Designing a nanobody against the Cat operon transcriptional regulator

Our target is the Cat operon transcriptional regulator from Eubacteriales, or possibly one domain of it. The site we are looking at is mostly helical, with an adjoining loop, and it mixes charged and hydrophobic side chains.

Here is the target sequence: MELKQLEYFRAIVDAGTISGAARDLHMTQPPLSYQIKMLEEELQVPLFLRGKKRITLTEAGKTLYEQAGNLLMLSDLAKREVIKSSQSAFVNISLKKICF

And here is our starting binder, a 120-residue nanobody: QVQLVESGGGLVQAGGSLRLSCAASGSTFSIYAMGWYRQAPGKQREVVATSVNDRLTIYADSVKGRFTISRDNDKNTVDLQMNNLKPEDTADYYCRAQLKRYSSGGYDYWGQGTQVTVSS

Numbering runs sequentially along each chain, with no antibody scheme. All the structures are computed, and every effect on binding is judged from those models rather than measured. In each round we make a mutation in the parent, meaning the best design so far, and compare the two.

We begin in CDR2 with Leu56→Asn, where the leucine rests against the target's Leu57. The variant is predicted to bind about as strongly as the parent, so we keep leucine. Asparagine still touches Leu57 and hydrogen-bonds to the target backbone at Ile55 and Leu57, while the binder's Asn53 reaches the backbone of target Val13. Those bonds may only just repay the loss of a hydrophobic side chain.

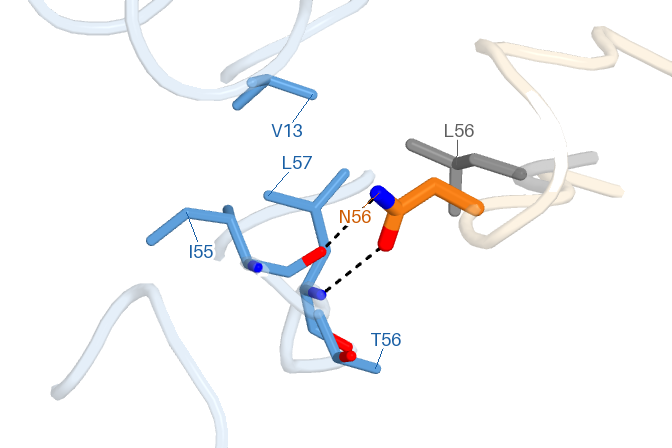
Leu56→Asn beside target Val13, Ile55, Thr56 and Leu57, with the old side chain gray, the new one orange and target residues blue. In every panel, a dashed line is a polar contact in that particular model; only those that persist from model to model count as bonds in the text.

Next is Tyr102→Met in CDR3, replacing a ring that lies against target Asp24. Against the parent, this likely ties on predicted binding and is not kept. Methionine finds target Leu72, a natural hydrophobic partner, but other contacts lapse, including the salt bridge from binder Arg101 to target Asp76. It looks like an even trade.

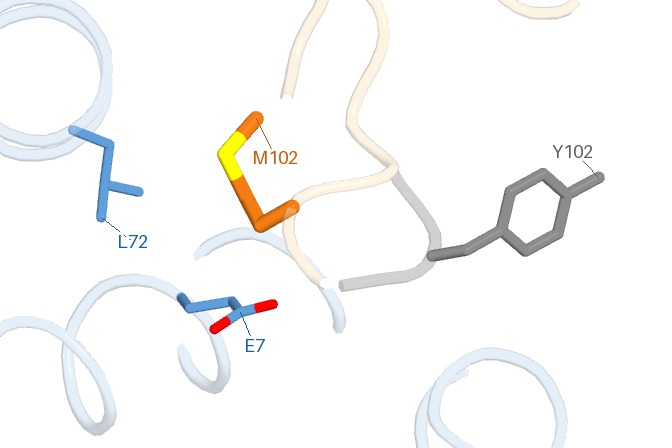
Tyr102→Met near target Glu7 and Leu72, with the parent laid onto the new pose.

Also in CDR3, Gln98→Arg changes a residue that only grazes target Arg10 and Gly69. The modelled binder holds the target less firmly. No reliable pose emerges, though a positive charge so near Arg10 is a plausible problem.

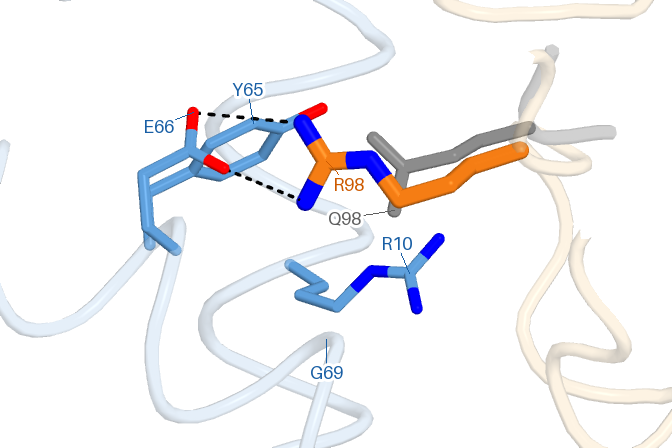
Gln98→Arg with target Arg10, Tyr65, Glu66 and Gly69.

Arg96→Thr replaces a CDR3 arginine that hydrogen-bonds to target Asn70. The predicted affinity is compromised. The binder's placement becomes uncertain, and we can only infer that threonine is too short to reach that partner.

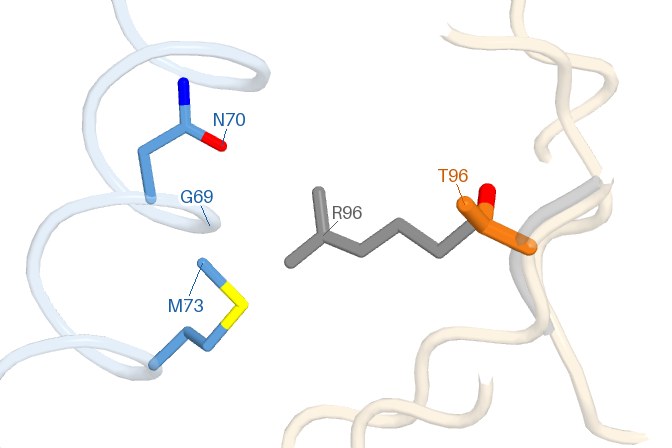
Arg96→Thr near target Gly69, Asn70 and Met73, with the variant laid onto the parent's pose.

Arg96→Ser puts serine in place of that same partner of Asn70. This variant is predicted to bind less favorably than the parent. Again the pose is unsettled. Both small hydroxyl side chains fall short, suggesting that arginine's length or charge matters here.

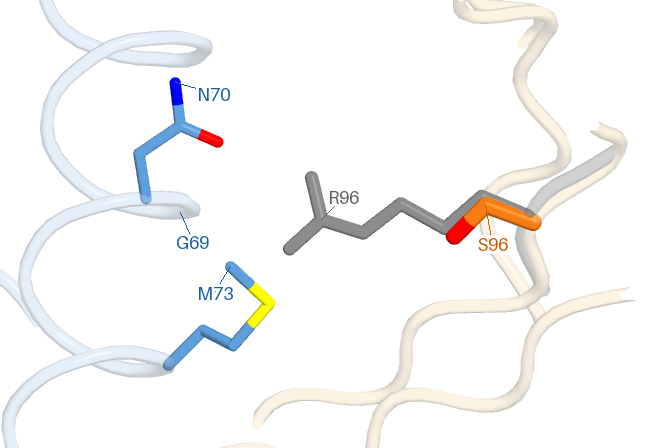
Arg96→Ser near target Gly69, Asn70 and Met73, with the variant laid onto the parent's pose.

With Leu56→Asp, we return to the CDR2 leucine that touches target Leu57. This binder is predicted to bind more weakly than the parent. We have no dependable structure, but comparison with asparagine is useful. Aspartate has nearly the same shape, yet it is charged and cannot donate hydrogen bonds to backbone carbonyls.

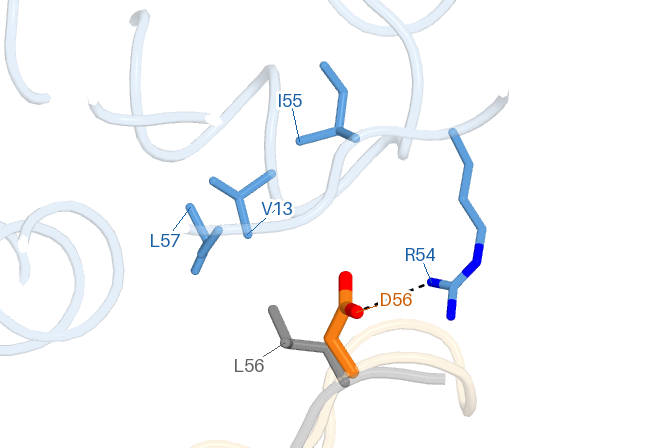
Leu56→Asp with target Val13, Arg54, Ile55 and Leu57.

Gly105→Arg alters a CDR3 position with no lasting contact to the target. It likely ties with the parent on computed binding, and glycine stays. Arginine finds no steady partner either, which probably explains the indifference, even though binder Arg101 loses its salt bridge to target Glu7.

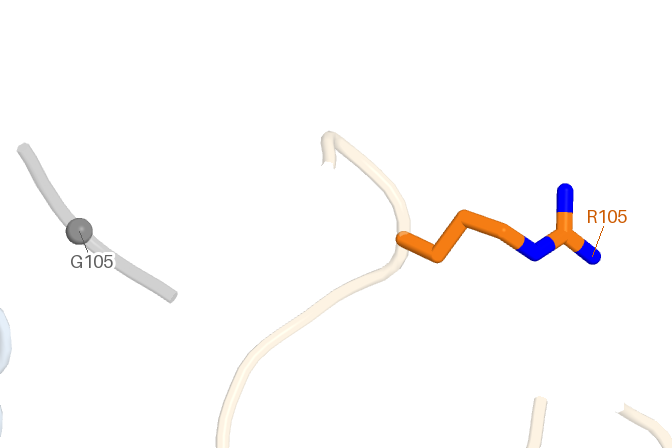
Gly105→Arg, with the parent laid onto the new pose and no target residue close enough to draw.

Now consider Ile58→Leu in CDR2, where isoleucine nestles against Lys62, Tyr65 and Glu66 on a target helix. With leucine, the modelled binder holds on less firmly. Its pose is unclear. Since these residues are isomers, the likely issue is shape: isoleucine branches one carbon closer to the backbone.

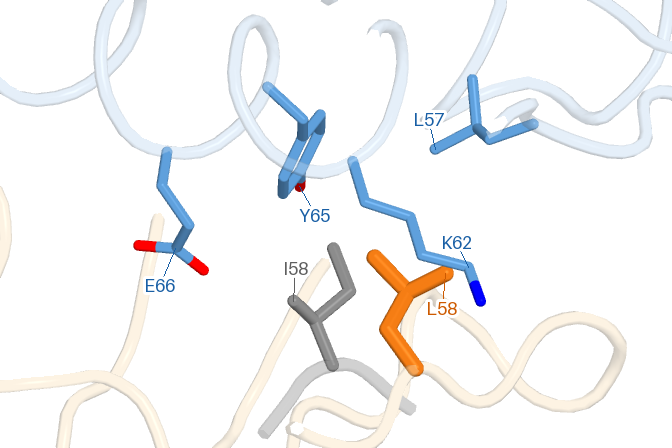
Ile58→Leu with target Leu57, Lys62, Tyr65 and Glu66.

Ile58→Gly removes the side chain from that same helical patch altogether. Predicted affinity is reduced. The model offers no trustworthy placement, but glycine presumably leaves the patch uncovered and makes the binder's backbone more flexible.

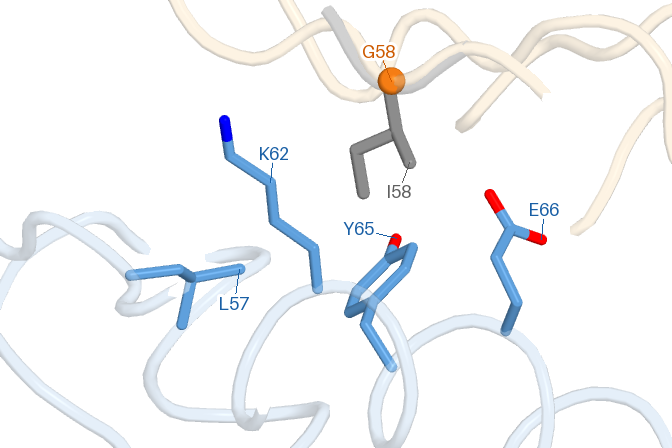
Ile58→Gly near target Leu57, Lys62, Tyr65 and Glu66, with the variant laid onto the parent's pose.

Over in CDR1, Ala33→Val enlarges a residue that just brushes target Tyr65. This variant is predicted to bind more favorably, and it becomes the parent. Valine sits against the tyrosine, and the pose shifts. The binder's Val52 now meets target Val13, and its Asn53 bonds to the backbone of target Asp14, while its Thr50 and Ile58 lose hold of target Glu66. Better hydrophobic filling is a reasonable explanation, although the rearrangement may contribute too.

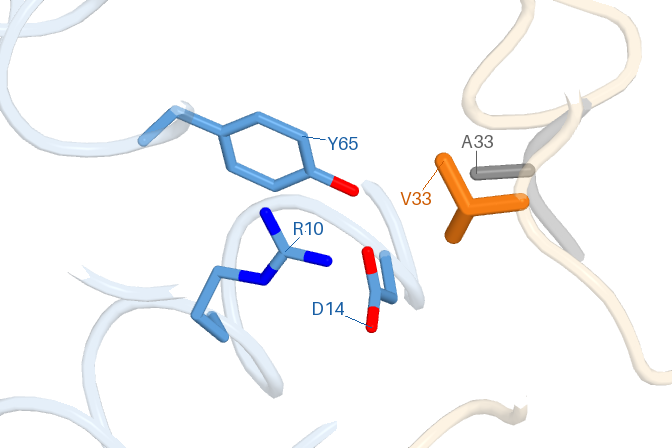
Ala33→Val with target Arg10, Asp14 and Tyr65.

On this parent we revisit Leu56→Asn, with the leucine now only skimming target Val13 and Leu57. The variant is predicted to bind more strongly, so we carry Asn56 forward alongside Val33. Asparagine again touches Leu57 and bonds to the target backbone at Ile55 and Leu57. The pose shifts once more, returning binder Thr50 and Ile58 to target Glu66 as binder Tyr37 lets go of it. Why did this mutation only tie before? Perhaps the leucine now has less packing to give up. A mutation's value can depend on its background.

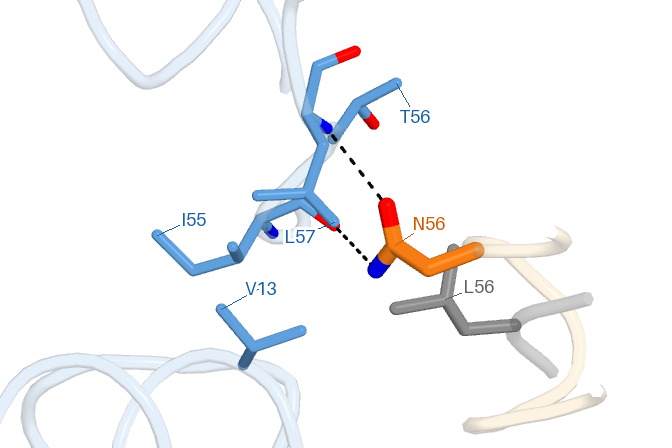
Leu56→Asn in the Val33 background, with target Val13, Ile55, Thr56 and Leu57.

Asn53→Trp replaces a CDR2 residue that, in this parent, hydrogen-bonds to the backbone of target Val13. On predicted binding, it loses by a wide margin. No convincing pose is found. A bulky indole probably cannot fit where a small amide approaches the main chain.

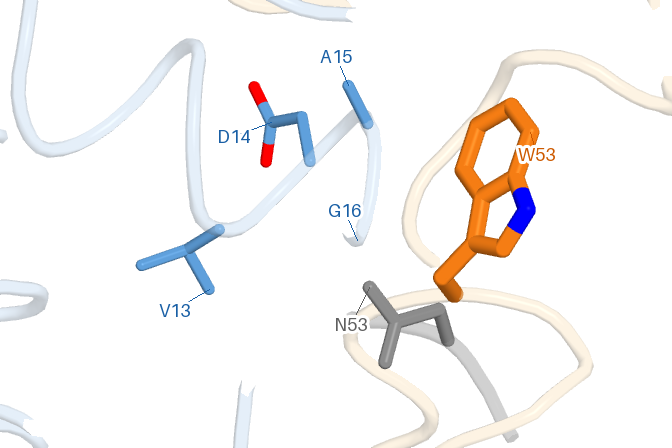
Asn53→Trp with target Val13, Asp14, Ala15 and Gly16.

Thr50→His changes the CDR2 threonine that hydrogen-bonds to target Glu66. The modelled binder holds the target far less firmly, and its position is poorly defined. Histidine can also donate a hydrogen bond, so the trouble may be the size and geometry of its ring.

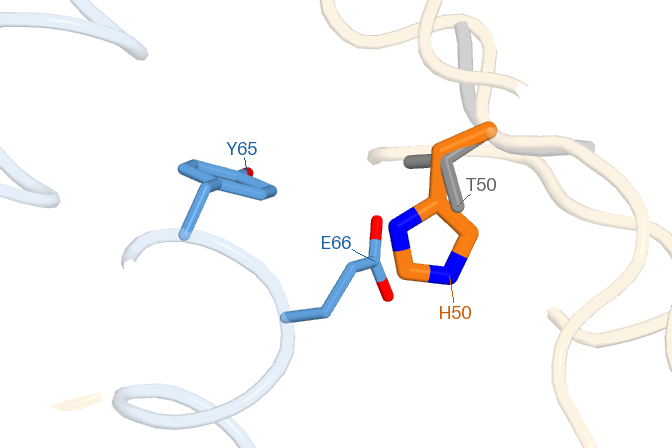
Thr50→His with target Tyr65 and Glu66.

Val33→Thr takes us back to CDR1, where the valine now sits only lightly against target Asp14 and Tyr65. The predicted affinity is compromised. Threonine does hydrogen-bond to Tyr65, and binder Tyr37 regains its bond to target Glu66, but binder Val52 loses target Val13. Because threonine and valine are so alike in shape, this suggests that the position prefers nonpolar character, even over an added hydrogen bond.

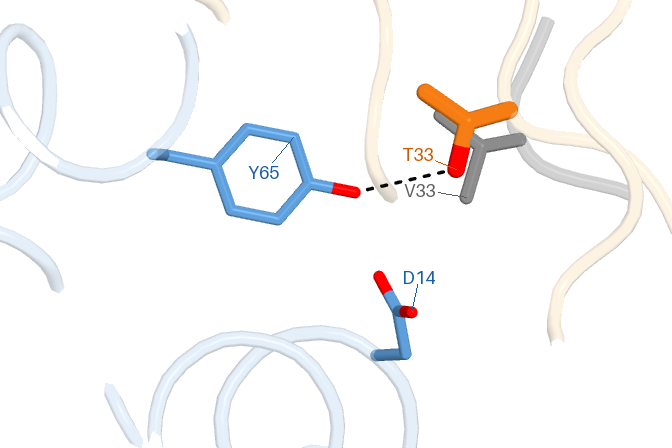
Val33→Thr with target Asp14 and Tyr65.

Then comes Gln98→Lys in CDR3, where glutamine now hydrogen-bonds to target Arg10. This variant is expected to bind less favorably than the parent. Lysine gives up the bond and places its positive charge beside the arginine. Repulsion would account for both this result and the earlier one with Gln98→Arg.

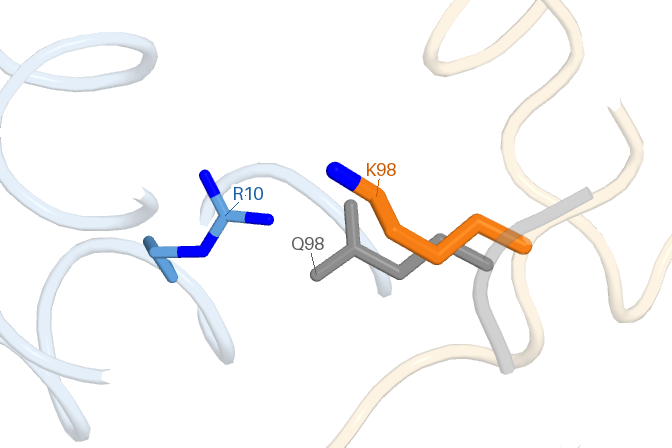
Gln98→Lys with target Arg10.

Ile58→Val shortens the CDR2 side chain lying against target Lys62, Tyr65 and Glu66. This binder is predicted to bind much more weakly, with no reliable pose. Valine keeps the branch near the backbone, so branching alone seems insufficient, and isoleucine's extra carbon probably matters as well.

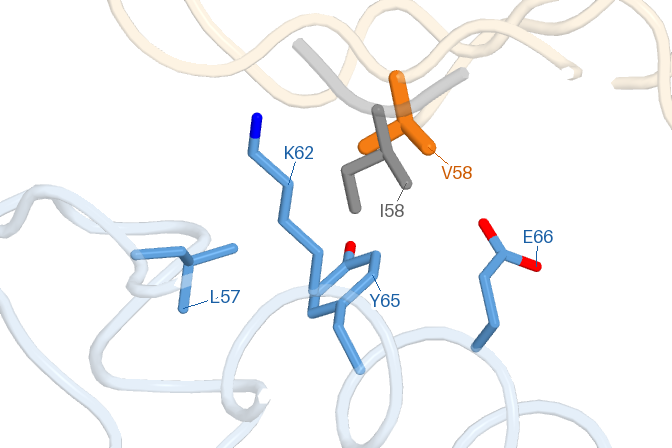
Ile58→Val with target Leu57, Lys62, Tyr65 and Glu66.

Nearby in CDR2, Val52→Ala trims a residue that touches both Val13 and Tyr65 of the target. Against the parent, it is expected to lose heavily on binding. Alanine keeps Tyr65 but no longer reaches Val13, and binder Ile58 slips off target Glu66. New contacts elsewhere, including binder Val33 against Tyr65, do not compensate. Valine appears to fill an important hydrophobic gap.

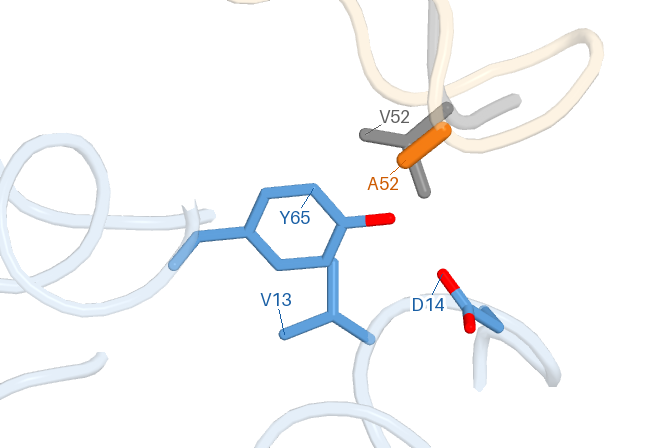
Val52→Ala with target Val13, Asp14 and Tyr65.

Ile58→Leu comes up again on the current parent, whose isoleucine covers target Lys62, Tyr65 and Glu66. The modelled binder holds the target far less firmly. This time we can see leucine touching Lys62 and Tyr65 but missing Glu66. That contact also lapsed in other rounds without a penalty, so it cannot be the whole story, and a poorer overall fit seems likely.

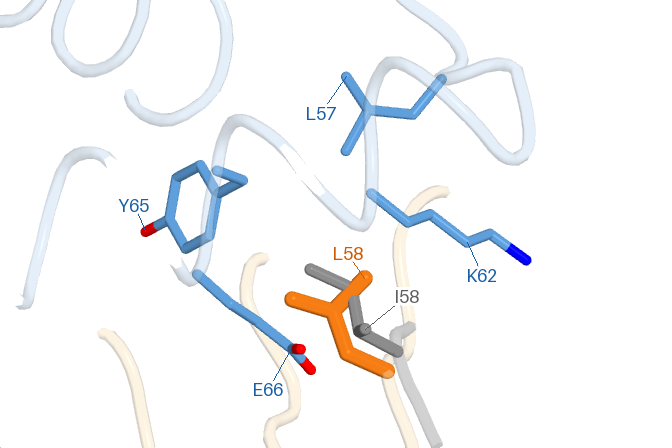
Ile58→Leu in the Val33 and Asn56 background, with target Leu57, Lys62, Tyr65 and Glu66.

Arg55→Glu reverses a charge in CDR2, where the binder's arginine lies against the target's Arg54. The predicted affinity is improved, and this variant becomes the parent. Glutamate stays against Arg54 and forms a salt bridge with it. Turning a repulsion into an attraction is the natural explanation.

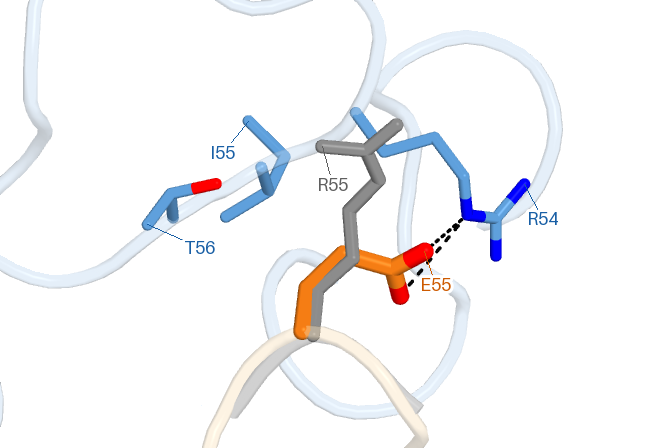
Arg55→Glu with target Arg54, Ile55 and Thr56.

That leaves our best design, carrying Ala33→Val, Arg55→Glu and Leu56→Asn. It is predicted to bind far better than the starting nanobody, and its interface is modelled with confidence.

Here is its sequence: QVQLVESGGGLVQAGGSLRLSCAASGSTFSIYVMGWYRQAPGKQREVVATSVNDENTIYADSVKGRFTISRDNDKNTVDLQMNNLKPEDTADYYCRAQLKRYSSGGYDYWGQGTQVTVSS

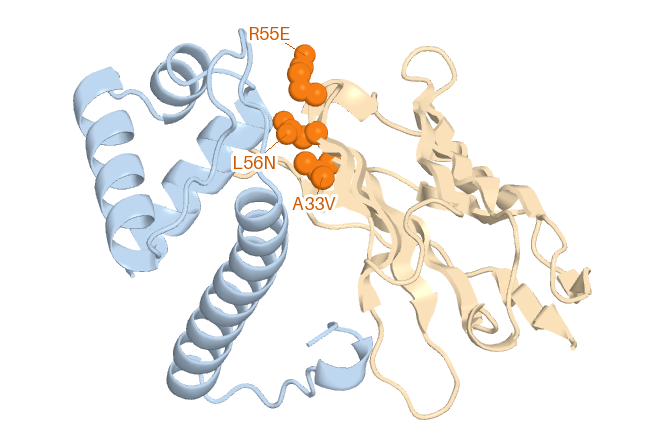
The whole final complex, with the target pale blue, the binder pale orange and the side chains that differ from the start as orange spheres.

So what does this target want from a binder? The predictions favor an interface centered on CDR2, with closely fitted hydrophobic side chains around target Tyr65. Binder Val52 spans Tyr65 and Val13, and binder Ile58 covers Lys62, Tyr65 and Glu66. Nearby, at binder position 33, valine is preferred to alanine or threonine.

Around that core, they favor compact, neutral polar residues: binder Thr50 for target Glu66, and binder Asn53 and Asn56 for the target's exposed backbone. Charges should be complementary, with binder Glu55 facing target Arg54. The final model also pairs framework Lys64 with target Glu59 and CDR3 Arg101 with target Asp76, though neither binder residue was mutated. Positions 102 and 105 in CDR3 tolerate the substitutions we saw.

Finally, the predictions advise against bulky rings at binder positions 50 and 53, shrinking Val52, reshaping Ile58, and aspartate at 56. They also disfavor shortening Arg96, at least in the starting background, and putting a positive charge at 55 or 98, where it faces one of the target's own arginines.